# Designing a nanobody against serine acetyltransferase

Target, serine acetyltransferase (possibly a single domain): MDIPTSTRIDGNPIVHHPVGLVISDNAHIENNVQLRQNTTIGVRRSGGPAPRLREGADIGANVVILGGVTVGERATIGAGSVVLIDIPPGAIAVGNPARIVRKDQ

Starting nanobody: DVQLQESGGGLVQAGGSLRLSCAASGSVDDFQMMGWWRQAPGKEREFVARIPSSGRIYLADSVKGRFTISIDSAENTLALQMNRLKPEDTAVYYCFALFVGEYWGQGTQVTVSS

A model of the two together, with the target as the first chain:
Amino acid sequence: MDIPTSTRIDGNPIVHHPVGLVISDNAHIENNVQLRQNTTIGVRRSGGPAPRLREGADIGANVVILGGVTVGERATIGAGSVVLIDIPPGAIAVGNPARIVRKDQ
Amino acid sequence: DVQLQESGGGLVQAGGSLRLSCAASGSVDDFQMMGWWRQAPGKEREFVARIPSSGRIYLADSVKGRFTISIDSAENTLALQMNRLKPEDTAVYYCFALFVGEYWGQGTQVTVSS
């Protein structure tokens, strides 16, 4: 697990299996975000913006989240997904590249 | 390949209760999340409730205090207990599971008469 000291983590992230978890120093992980193994939360290129994971987001195993995207409150990212877009609150996203399941209303 | 089958739907008078079940071909404890969505005639499918393998249960505001979602690991089922049913709860109820990809059941009809 590689989480730089400058990474902002609000309160109690839930880390199920920290093997292969890599988080950029500029990322912001809000309270109650769930993280799993083999997941990368980072920039697309050196010096670029990093992701923000809003409260209660549920990140599956083997997920890649890159760039200045926001994963909304209580959103769910299915295992194996590559997230390159903003994910609305409560939405479910899956796939590579990730797409929103249209059941978030 | 995950297969989901709903049961327990039917006709009930307003104020009544129903319990929906969803049988899964895989272990219910292995899914990242399971839940229930519903679709009324002429409307889009809408969220009802979800239960992740860990973390918070979420319910739609319209059903809070009336519906309860649970997993029964021994029977390998997802359940939705629906109490104080209203005519506006009339819909086809779909079981949903998230594993590697999304999986949906075929739906079970719930009809609430006034």

Residues are numbered sequentially along each chain, not by an antibody convention. Every structure and binding outcome here was computed, and none was measured.

The site combined strands and loops of the target. In the starting model, binder M33, W37, F96 and L98 gathered around target I92, CDR2 reached target H16, Q34 and R74, and binder Q32 hydrogen-bonded to target D58. Each mutant was built from and compared with the reference, the best design up to that point.

## Around target D58, R74 and I92

The CDR2 mutation P52->Y was predicted to be strongly beneficial. Proline had only grazed target D58, whereas tyrosine lay against D58 and T76 and hydrogen-bonded to T76. Binder R56 also gained contacts with target N32, Q34 and G56. The larger ring probably filled space that proline could not reach. This mutant became the reference.

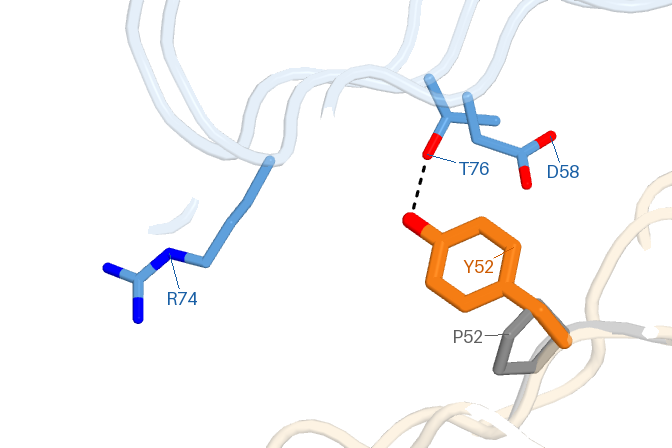
P52->Y beside target D58, R74 and T76, with the old side chain gray, the new one orange and target residues blue. Here and below, any dashes link polar atoms that lie close in one sampled model; some don't hold up in repeat predictions, and the text doesn't count them.

With Y58->R, also in CDR2, computed binding went down. Tyrosine had rested against target R74. Arginine kept that contact and added a salt bridge to target D104, but it brought two positive charges together, which may have outweighed the gain. Y58 stayed.

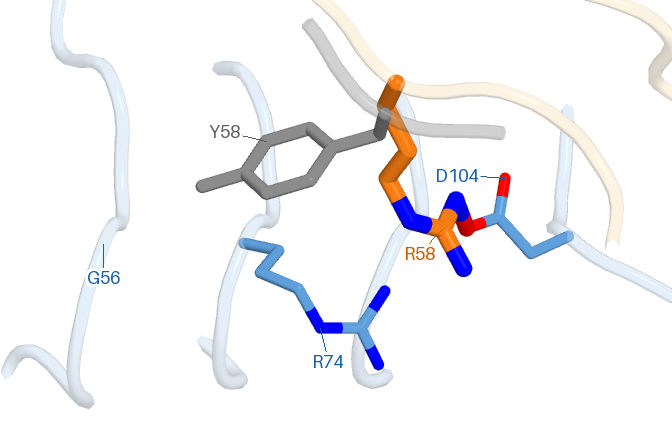
Y58->R with target G56, R74 and D104.

F96->Y, in CDR3, outperformed the reference in silico and was carried forward. Both rings packed against target I92, so the visible differences lay elsewhere: binder E102 gained a salt bridge to target R102, and binder R45 no longer sat near that like charge. The added hydroxyl may have acted indirectly, through a small shift in the pose.

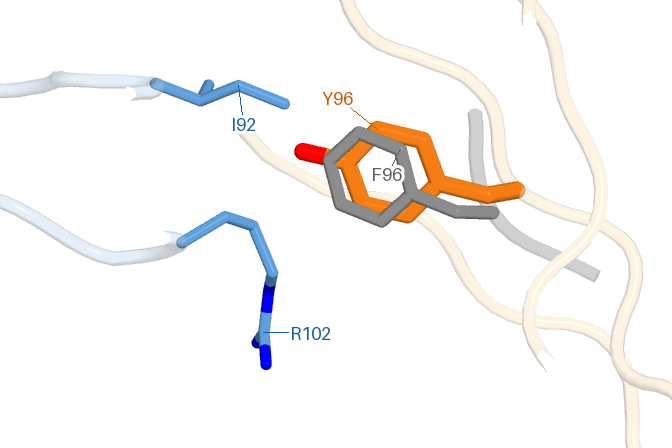
F96->Y with target I92 and R102.

## The CDR2 loop and the CDR3 edge

Y52->R was expected to reduce affinity sharply. Arginine formed a salt bridge with target D58 and hydrogen bonds to the backbone of target G56 and R74, but gave up tyrosine's contacts with T76. Binder Q32 also lost its hydrogen bond to target D58, and binder R56 its bond to target N32. Charge pairing was apparently a poor substitute for the ring's fit.

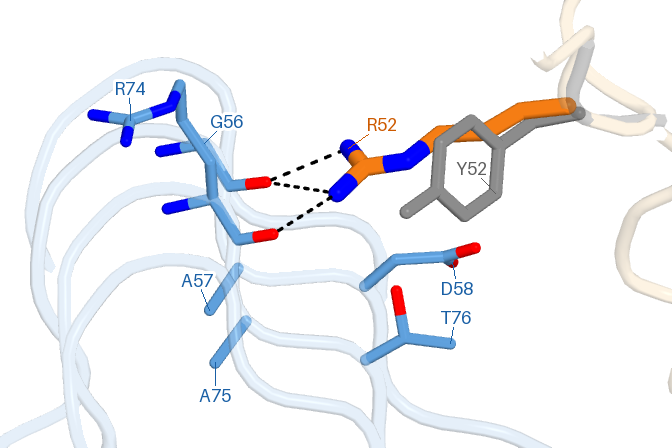
Y52->R among target G56, D58, R74 and T76.

The nearby mutation S54->N was predicted to be neutral and was not kept. In this reference, serine only brushed target H16 and Q34, and asparagine likewise brushed Q34, so little seemed to be at stake.

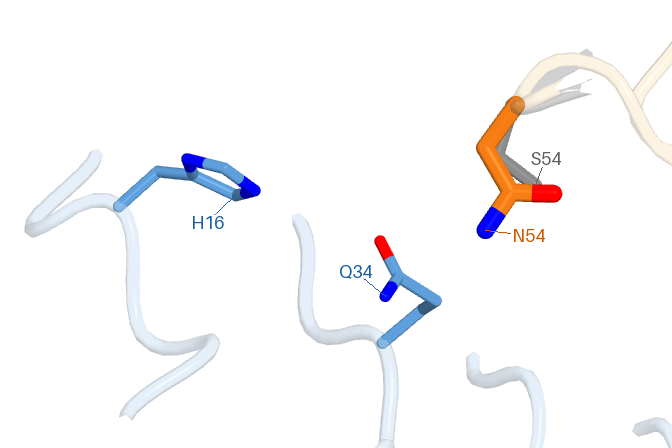
S54->N near target H16 and Q34.

Y58->T underperformed in silico. The short threonine made no lasting contact where tyrosine had met target R74, and binder R50 lost its hydrogen bond to the R74 backbone.

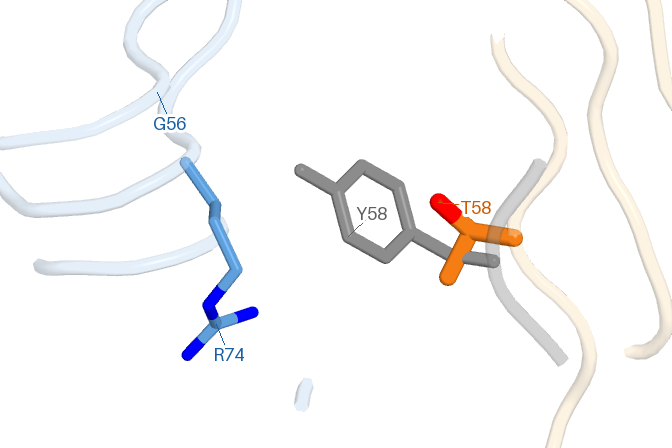
Y58->T near target G56 and R74.

Y58->N was also computed to be unfavorable. Asparagine likewise failed to hold any target residue, although binder R56 gained packing on target G56 and binder R50 no longer crowded the charge of target R74. Together, the replacements suggested that position 58 needed enough reach to cover R74 without bringing a positive charge.

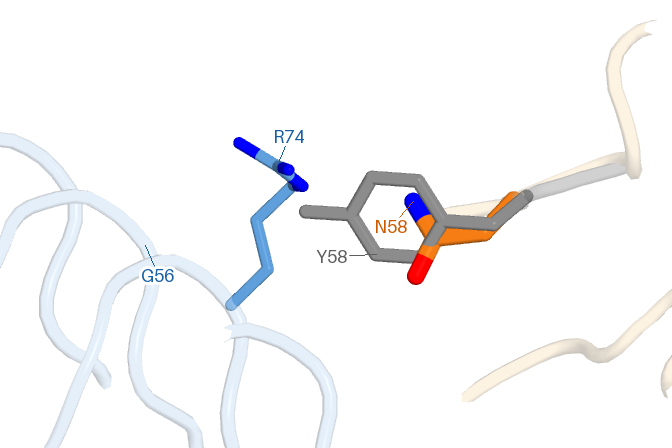
Y58->N near target G56 and R74.

In CDR3, E102->Q lowered computed binding. Glutamine still packed against target V101 but could not keep the salt bridge to target R102. Because the two side chains are nearly the same shape, the loss most likely reflected the missing charge.

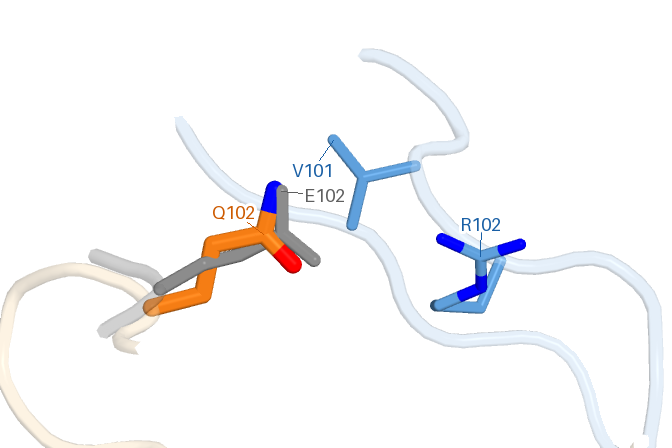
E102->Q with target V101 and R102.

Back in CDR2, R56->D was predicted to be deleterious. Arginine had lain against target Q34 and hydrogen-bonded to the backbone of target N32 and G56. Aspartate, shorter and unable to donate such bonds, scarcely reached Q34, and binder R50 lost its bond to the target R74 backbone. Either the missing contacts or the new negative charge could have been responsible.

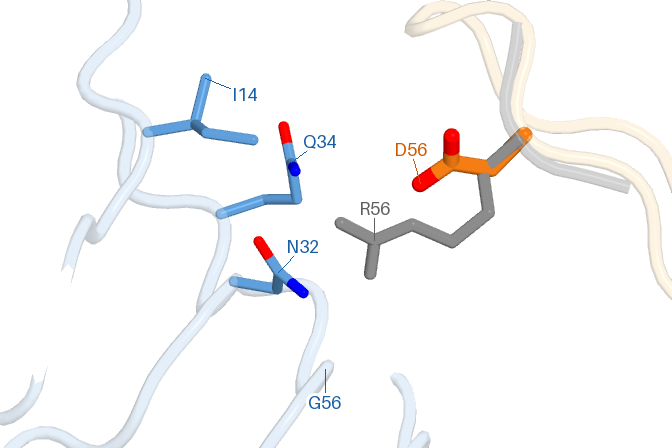
R56->D with target I14, N32, Q34 and G56.

The reversion Y52->P sent computed binding steeply down. Proline merely skimmed target Q34 and D58, leaving T76 without this partner, and binder R56 lost its bond to target N32. A new hydrogen bond from binder S54 to target Q34 did not appear to compensate. The reference thus still carried just Y52 and Y96 as changes from the start.

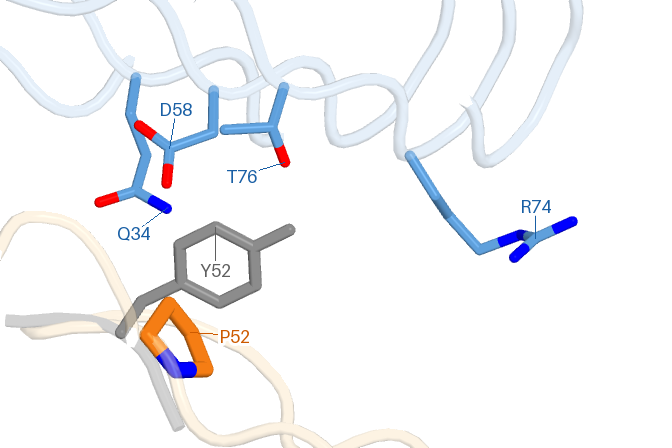
Y52->P with target Q34, D58, R74 and T76.

## Around target Q105 and R36

The mutant combining R50->S and R56->T in CDR2 with V100->T in CDR3 was computed to be favorable, and it became the reference. Binder R50 had bonded to the backbone of target R74 and touched Q105, but had also sat near the positive charge of R74. Serine removed that charge and hydrogen-bonded to Q105, while binder Y52 and Y58 gained Q105 contacts of their own. Binder T100 packed against target A79, which valine had hardly met.

Against these gains, binder T56 held none of arginine's contacts, and binder M33 left target I92. Less repulsion and a closer fit around Q105 were plausible explanations, but no single mutation could be credited. The result did show that arginine at binder position 56 was dispensable in this combination.

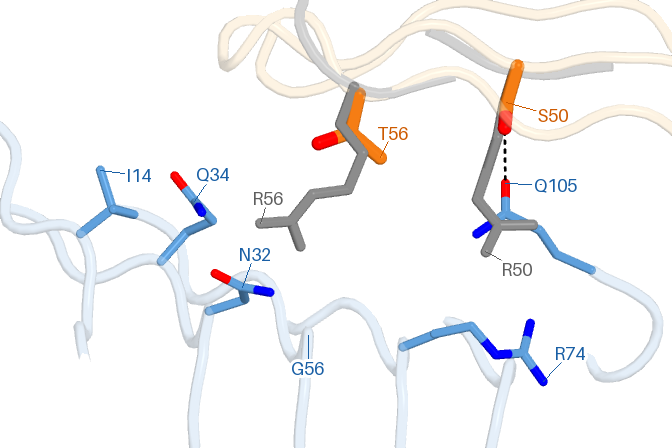
R50->S and R56->T with target N32, Q34, G56, R74 and Q105.

S53->R, in CDR2, was predicted to be severely deleterious. Serine had hydrogen-bonded to target R36, and the mutant could not be placed reliably on the target. A bulky positive side chain beside R36 could have caused crowding or repulsion, but there were no dependable contacts to confirm this.

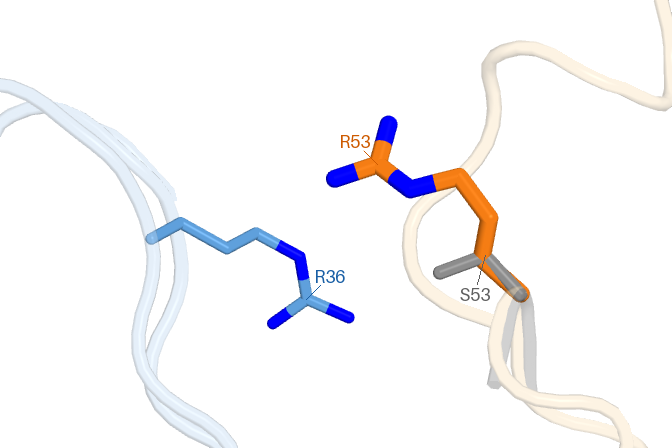
S53->R laid onto the reference pose beside target R36.

Tried in this new background, Y52->R again underperformed in silico, though by less than before. Arginine formed a salt bridge with target D58 and retained hydrogen bonds to T76 and Q105, while binder S54 gained one to target Q34. However, the ring's packing on D58, T76 and Q105 disappeared, as did the contact between binder Y58 and Q105. Polar bonds alone seemed unable to replace a broad aromatic surface.

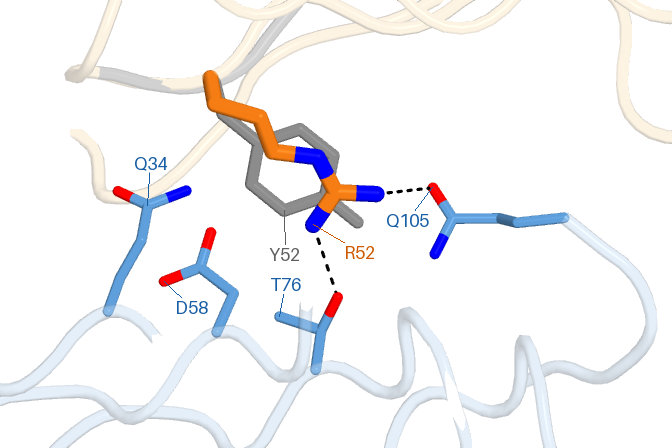
Y52->R with target Q34, D58, T76 and Q105.

## CDR3 beside target A79

Together, S53->G, L98->I and F99->P were expected to reduce affinity greatly, and no trustworthy pose emerged. In the reference, binder S53 bonded to target R36, L98 lay on target T76 and I92, and F99 both packed on target A79 and shared a backbone hydrogen bond with it. Proline lacks a backbone NH and restricts loop shape, so it may have disrupted that pairing, but the three effects could not be separated.

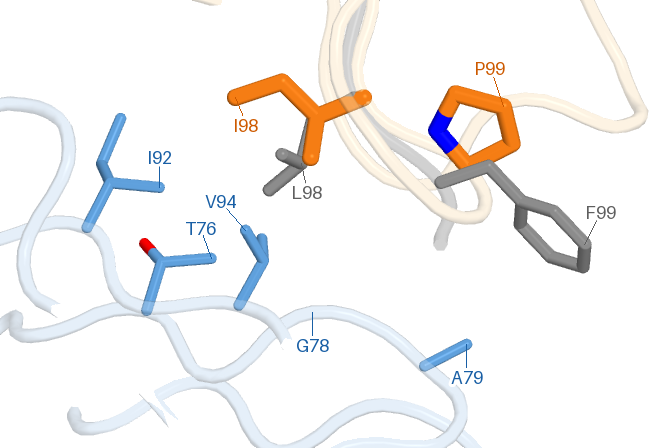
L98->I and F99->P laid onto the reference pose, with target T76, A79, I92 and V94.

Computed binding also fell heavily with F99->L, T100->P and E102->Q, another mutant whose placement was uncertain. These mutations altered two binder residues lying on target A79 and removed the charge that paired with target R102. E102->Q had been unfavorable alone in an earlier reference and probably contributed, while the shares of leucine and proline remained unknown.

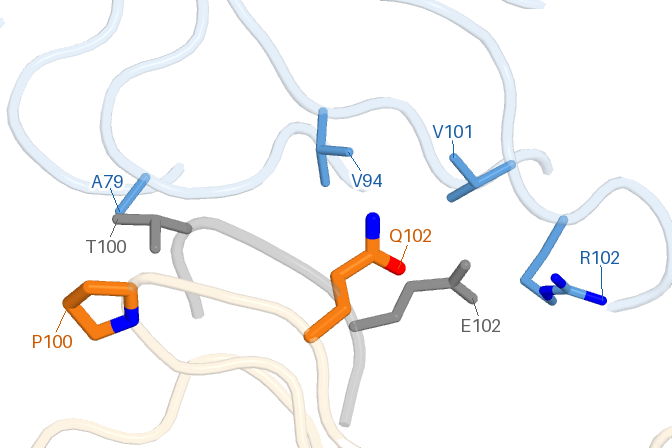
T100->P and E102->Q laid onto the reference pose, with target A79, V94, V101 and R102.

T100->S left computed binding about the same and was not adopted. Without threonine's methyl group, serine made only glancing contact with target A79 and V94, and binder L98 lost its packing on target T76. The contacts did not explain why these losses mattered so little.

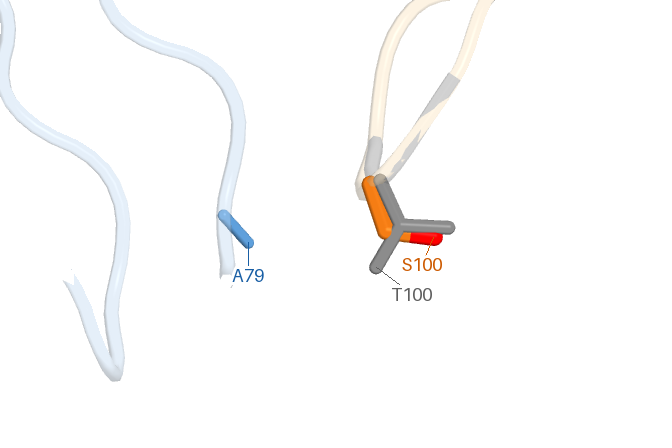
T100->S beside target A79.

## The complex as a whole

The best design carried R50->S, P52->Y, R56->T, F96->Y and V100->T. It far outperformed the starting nanobody in silico, and its interface was predicted with confidence.

Final nanobody: DVQLQESGGGLVQAGGSLRLSCAASGSVDDFQMMGWWRQAPGKEREFVASIYSSGTIYLADSVKGRFTISIDSAENTLALQMNRLKPEDTAVYYCYALFTGEYWGQGTQVTVSS

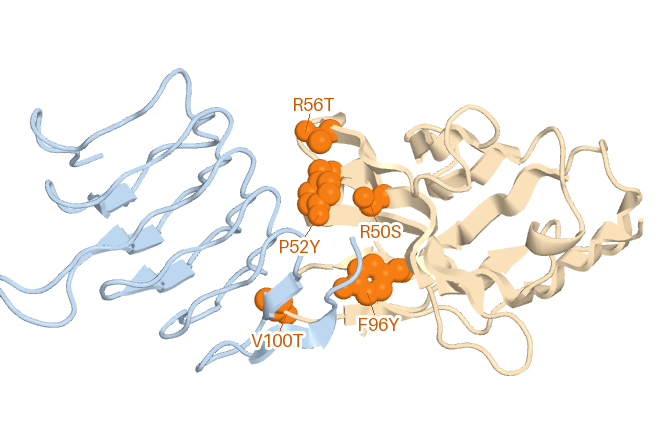
The whole final complex, with the target pale blue, the binder pale orange and side chains that differ from the start as orange spheres.

Against this target, the predictions favor two tyrosines in the binder's CDR2: Y52 to cover target D58, T76 and Q105, and Y58 to lie along target R74 and Q105. Small polar residues suit binder position 53, facing target R36, and perhaps position 50, facing Q105, although S50 was tested only in combination.

In CDR3, they favor tyrosine over phenylalanine at binder position 96, against target I92, and a negative charge at position 102 to pair with target R102. Binder L98 and F99 supply hydrophobic packing, with F99 also pairing its backbone with target A79, though neither was varied alone. Binder Q32 and framework residues W37, F47 and W104 complete the modelled interface, and positions 54 and 100 tolerate conservative changes.

The predictions weigh against arginine at binder positions 52, 53 and 58, proline at 52, short side chains at 58 and aspartate at 56. They also suggest caution with proline at 99 or 100. A new salt bridge is not expected to help if it costs a well-seated aromatic ring.